Editing a minibinder against a secretion system sorting domain

The target is the secretion system C-terminal sorting domain-containing protein from Cryomorphaceae bacterium.

Target sequence: MIGTDCNLRVPEDNTLGVNIIVYPNPTAGICTIETSVEIDRVQIRSNTGQLVALIEINNRLIDGQEITLDLQALSDGIYSLEFLSSGFQIVRKIAIVH

Starting binder: HNRRRRRLKTTALRIIQEKIEEYIENPTDEDLERPEEVMEEITEYAYERIREELGEEYSREEAEEMVREVARAFLESFIEFLRKKRERRQ

Folding the sequences together gives this model.
Amino acid sequence: MIGTDCNLRVPEDNTLGVNIIVYPNPTAGICTIETSVEIDRVQIRSNTGQLVALIEINNRLIDGQEITLDLQALSDGIYSLEFLSSGFQIVRKIAIVH
Amino acid sequence: HNRRRRRLKTTALRIIQEKIEEYIENPTDEDLERPEEVMEEITEYAYERIREELGEEYSREEAEEMVREVARAFLESFIEFLRKKRERRQ
């Protein structure tokens, strides 16, 4: 539409079937994953973009099951968690404080 | 399916995490000096946001209890993060 914004955009909405929450953030190194999707693995990158860890998850969506992510080997800092699921990726930032 | 409670929990988690991330990136000097008060402000913010997003589908007591439960999961690590950040600025 030329010169017209009809404001038909909807807010981006994670309820379109993908919602991954990692907590607590900041964390002392152990955190919980709350997810609406199955996750294959997590790639963890430092603030410079260097891959520092890869963790296999391969969860099932079982009501009440806690998924734990152990980041105790990583030093204090801010990291990107790249969750890989069925050909798509979701990124979350997390701060580690020991 | 325990969907009703899960919806409240995931909403509280998302809101609290999003707000905490604002403090991780750019805390004020006052935030660094009073981390427990920051956490109380985040808790109140989350309750108000839950009312806006979910309406009155949940009782006030349910929403407040869930927000407190979720906030407790963040409390110690967030306070420690702010304390360490204060030390680095000094």

All structures here are computed, and every binding outcome is a prediction drawn from them, not a measurement.

Is the F74L/K84L variant a weaker or stronger partner for the target than the parent sequence, our best design so far? Prediction: Much weaker. In the binder's fourth helix, F74 rests against target Y23, P24 and N25, while K84 forms a salt bridge with target D76, touches V97 and hydrogen-bonds to the H98 backbone. Leucines remove both ring and charge, and the variant cannot be placed reliably. Either loss could be responsible.

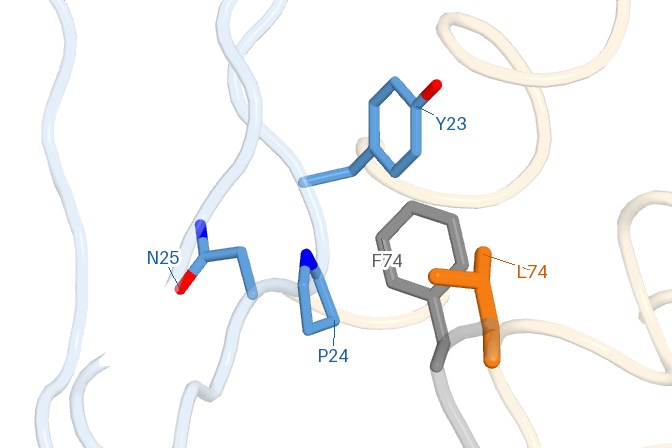
F74L near target Y23, P24 and N25, with the old side chain gray, the new one orange and target residues blue. Only one of the repeated predictions is pictured each time, with dashes for its possible hydrogen bonds; the description keeps to bonds found in a majority of the models.

Is K9R/E21K/E80L worth synthesizing if my goal is tighter binding? Prediction: No, it probably binds worse. K9 and E21, in the binder's first helix, only graze the target, and E80, in the fourth, leans on target V97. The variant's position is uncertain, so contacts offer no explanation.

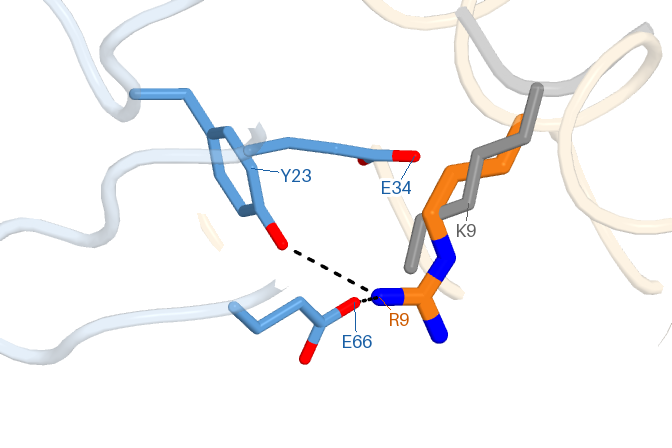
K9R with target Y23, E34 and E66.

Tighter or looser binding after I24Y/S77F? Prediction: Looser. Binder I24 meets target N25, P26 and A95, and S77 hydrogen-bonds to the target's P26 backbone. Two large rings may crowd this loop, and phenylalanine cannot keep that bond, but there is no dependable model to check.

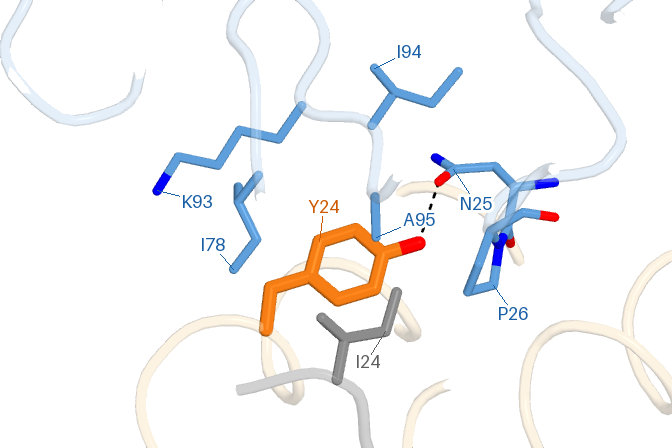
I24Y with target N25, P26, I78 and K93 to A95.

Does E80F make a weaker or stronger partner? Prediction: Weaker, it appears. An aromatic side chain might seem a good neighbor for target V97, yet the complex becomes uncertain. Perhaps the rigid ring fits poorly here.

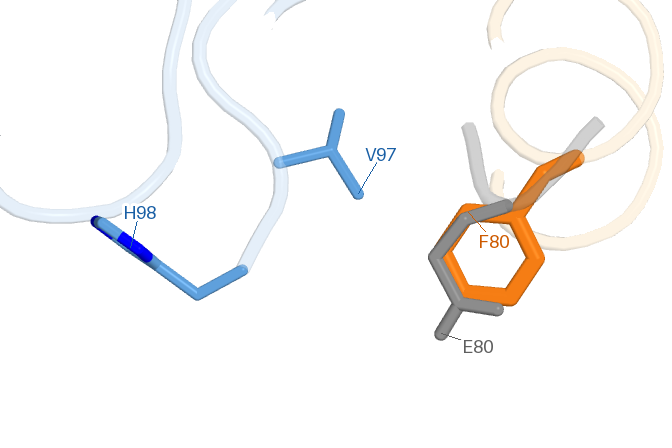
E80F with target V97 and H98.

Is F74L/S77H worth making for tighter binding? Prediction: No, it likely binds worse. The binder gives up its ring beside target Y23 and gains bulk beside P26, and no convincing arrangement emerges. Both variants containing F74L fare poorly, though neither isolates it.

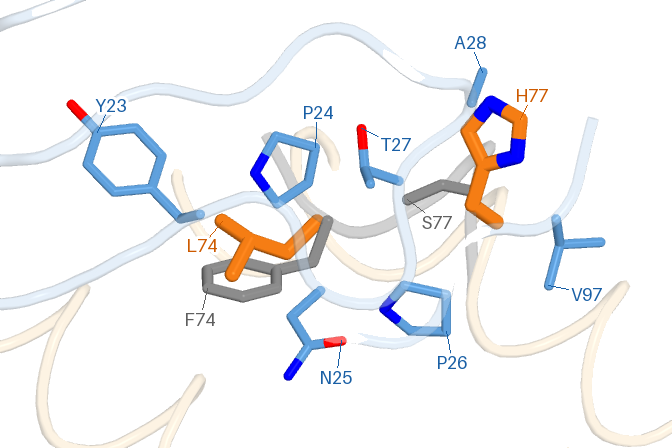
S77H and F74L with target Y23 to A28 and V97.

Tighter or looser after K9G/E21Q/K84M? Prediction: Much looser. Methionine cannot keep binder K84's salt bridge with target D76, and glycine tends to destabilize helices. Either could matter, but without a trustworthy complex the cause stays open.

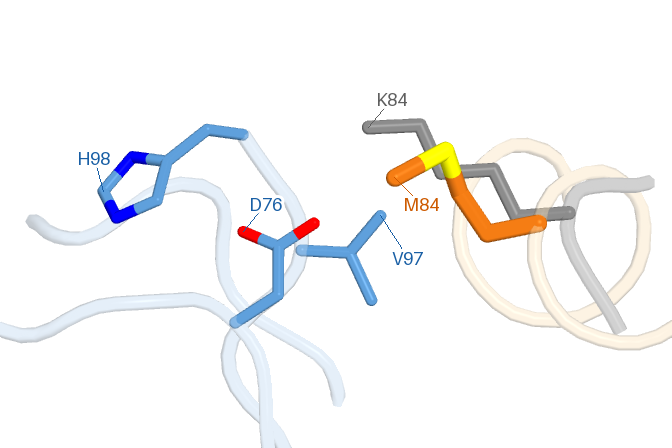
K84M, laid onto the parent's pose, with target D76, V97 and H98.

Is the L13R variant a weaker or stronger partner? Prediction: Stronger, it appears. Binder L13, in the first helix, lies against target I21 and Y23. Arginine keeps those contacts and adds a hydrogen bond to Y23 and a salt bridge with target E34. Its long stem and charged tip seem to suit a greasy patch with an acidic neighbor. Nearby, binder R14 reaches target I21 and binder E25 reaches target K93, while binder I24 leaves target P26. L13R enters the parent sequence.

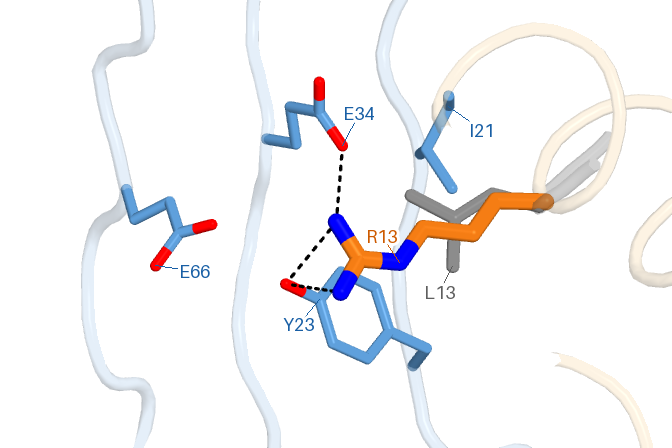
L13R with target I21, Y23, E34 and E66.

Would I20L/I24V/F81W repay synthesis if I want tighter binding? Prediction: No, it probably binds far worse. In the parent, binder I20 touches target N25, I24 touches I94 and A95, and F81 covers P26, A95 and V97. Reshaping all three leaves no credible placement, and their effects cannot be separated.

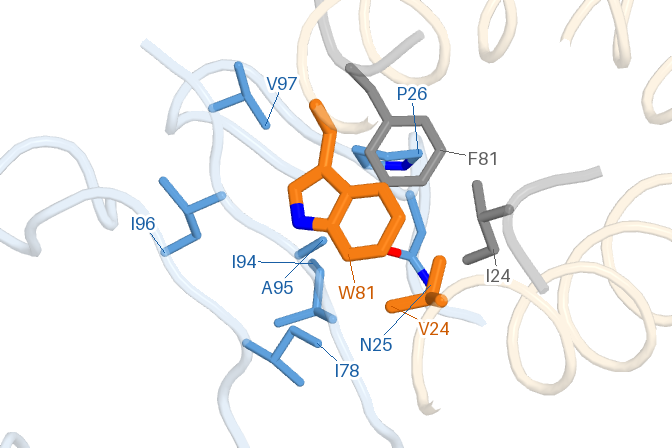
F81W and I24V with target N25, P26, I78 and I94 to V97.

Tighter or looser after R14Q/E22I? Prediction: Tighter. Binder Q14 touches target I21 just as arginine did, and position 22 has no lasting target contact before or after. Elsewhere, binder Q17 and E21 reach target R92, and E21 hydrogen-bonds to the K93 backbone as binder E25 lets go of K93. The benefit may be an indirect settling of the first helix. Both edits carry forward.

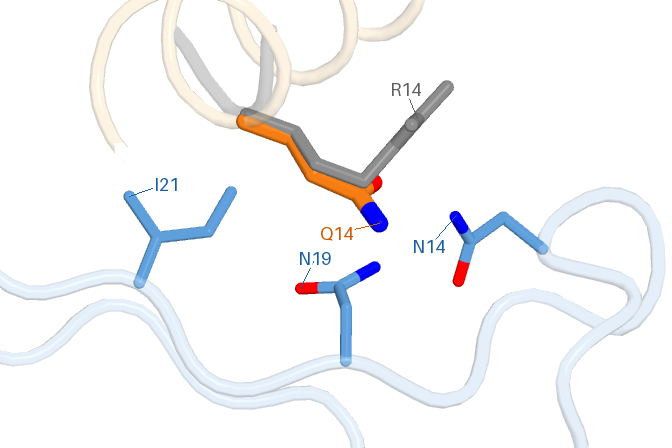
R14Q with target N14, N19 and I21.

Is E21W/S77T/F81W a weaker or stronger partner? Prediction: Stronger. Binder W21 trades glutamate's backbone bond and R92 contact for a broad footprint on target N25, I78 and K93 to A95. Where S77 now only touches target P26, T77 hydrogen-bonds to its backbone and also reaches T27 and A28. W81 keeps phenylalanine's contacts and adds target G77 and I96.

The binder shifts: its I24 regains target P26, its R13 and Q17 leave target I21, and Q17 also leaves R92. Broad rings plausibly cover this largely nonpolar surface well, but no edit earns individual credit, and F81W fared badly in other company. All three join the parent sequence.

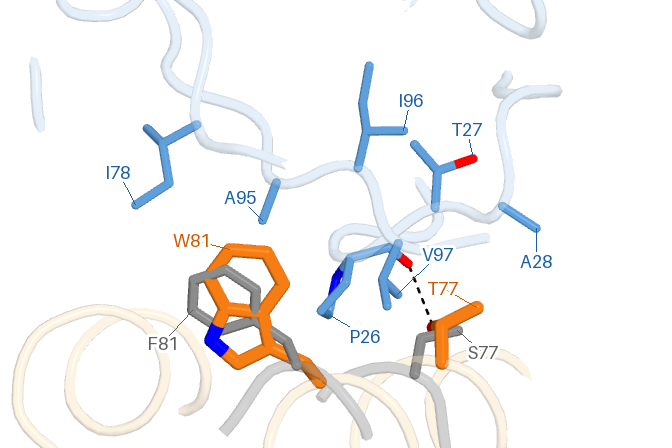
F81W and S77T with target P26 to A28, I78 and A95 to V97.

Is E48R worth synthesizing for tighter binding? Prediction: Probably not; binding looks unchanged. Neither side chain at this third-helix position holds on to the target. A salt bridge appears between binder R3 and target D63 without evident benefit, and the parent stands.

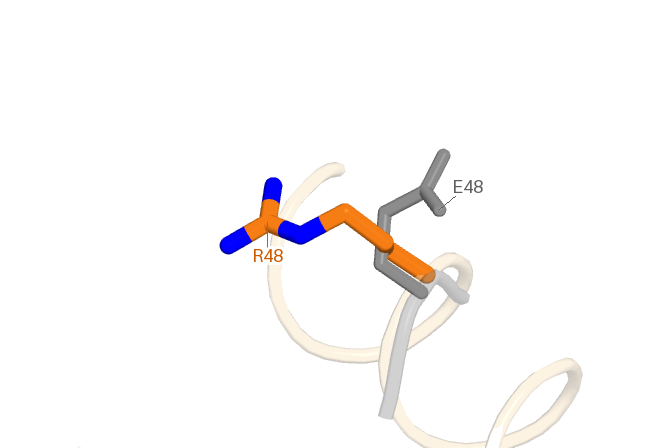
E48R, with no target residue close enough to draw.

Tighter or looser after W21F/I24Q/F78H? Prediction: Much looser. Binder W21 shrinks, I24 turns polar beside target P26 and I78, and so does F78 at the fringe of P26. Lost nonpolar coverage is a reasonable guess, though the complex is too uncertain to confirm it.

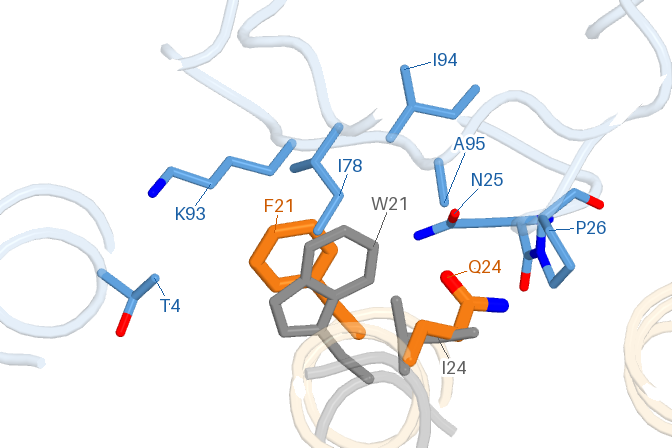
W21F and I24Q with target T4, N25, P26, I78 and K93 to A95.

Does E53L/E80L give a weaker or stronger partner? Prediction: Stronger, it appears. Binder L80 keeps glutamate's contact with target V97 and extends to H98, while position 53, in the third helix, loses a faint brush with target L16. Binder R6 gains a salt bridge with target D63, and F78 settles onto target P26. Leucine may suit the valine, but E80L also belonged to an earlier losing variant, so context or E53L may matter. Both edits are kept.

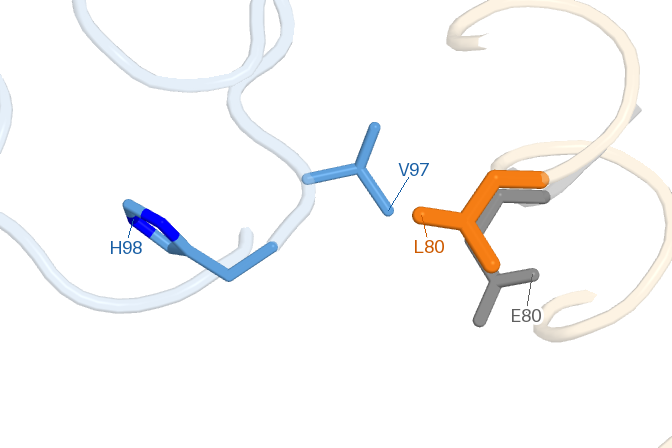
E80L with target V97 and H98.

Should I synthesize R88K for tighter binding? Prediction: Probably not; it looks about the same. Near the end of the binder's fourth helix, neither basic residue engages the target consistently. Binder E25 gains a salt bridge with target K93, but the edit is not adopted.

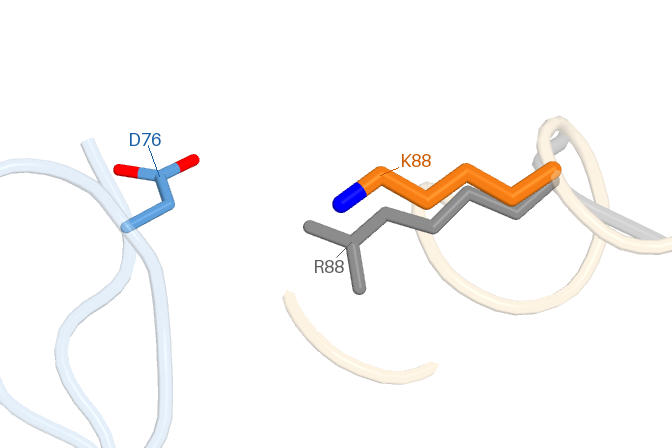
R88K with target D76.

Tighter or looser after Y45W/F74Y? Prediction: Neither, really. Binder position 45 stays out of the interface. Y74 keeps target P24 and exchanges Y23 for N25. The bridge from binder E25 to target K93 appears again, while binder T77 loses target A28 and F78 and W81 lose P26. Gains and losses may cancel, and the parent stays.

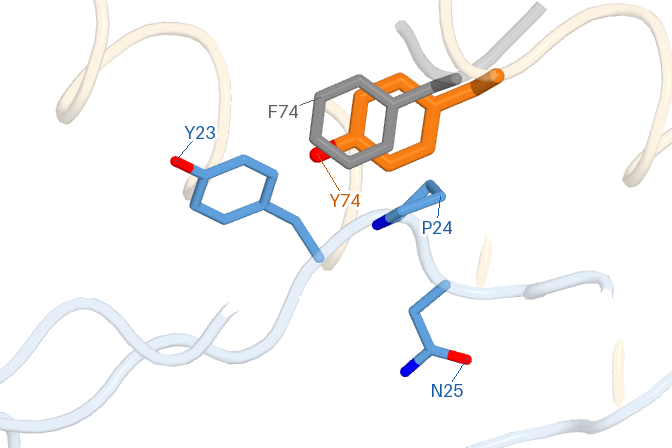
F74Y with target Y23, P24 and N25.

Is T10S/E48R a weaker or stronger partner? Prediction: Apparently neither. Binder T10, in the first helix, both touches and hydrogen-bonds to target E34. Serine keeps only the bond, suggesting that the methyl group adds little. R48 again finds no steady partner.

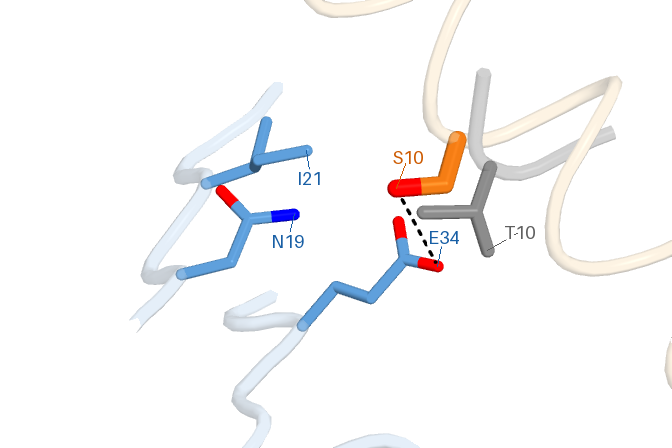
T10S with target N19, I21 and E34.

Is T10S/Y45W worth making for tighter binding? Prediction: Probably not; binding looks unchanged. Binder S10 again keeps the hydrogen bond to target E34, and W45, like the tyrosine, has no stable target contact. Neither edit is retained.

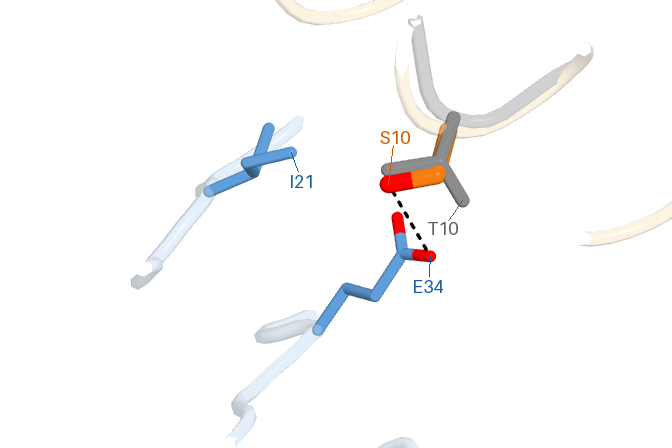
T10S with target I21 and E34.

Tighter or looser after E18T? Prediction: Neither, really. Binder E18 skims target P11, and threonine skims target R9 instead. Such marginal contacts seem to count for little, and the parent is unchanged.

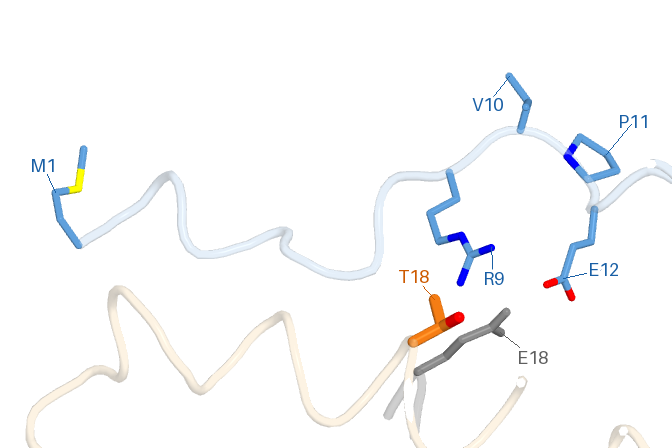
E18T with target M1 and R9 to E12.

The best design overall carries L13R/R14Q/E21W/E22I/E53L/S77T/E80L/F81W. Its modeled interface is confident, and it is predicted to bind far better than the starting design.

Final binder: HNRRRRRLKTTARQIIQEKIWIYIENPTDEDLERPEEVMEEITEYAYERIRELLGEEYSREEAEEMVREVARAFLETFILWLRKKRERRQ

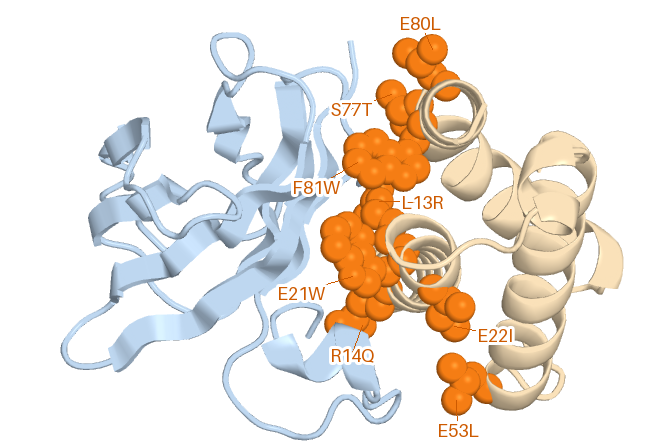
The final complex, target pale blue and binder pale orange, with side chains that differ from the start as orange spheres.

What does this target want from a binder? The predictions favor a nonpolar core with polar anchors, supplied by the first and fourth helices. Tryptophans at binder 21 and 81, helped by I24 and F78, cover the surface around target P26, I78 and A95. Leucine at 80 sits by target V97, and either phenylalanine or tyrosine at 74 serves beside target P24.

For anchors, they favor arginine at binder 13 for target Y23 and E34, threonine or serine at 10 for E34, a small hydroxyl-bearing residue at 77 for the P26 backbone, and lysine at 84 for D76 and the H98 backbone. Binder R6 and Q14 add polar links to target D63 and N19.

The predictions argue against phenylalanine at 80, at least in the starting design. More tentatively, since these edits came in groups, they argue against rings at 77, leucine at 74, an uncharged 84, and polar residues at 24 and 78. The edits tried at binder 18, 45, 48 and 88 offer no expected gain.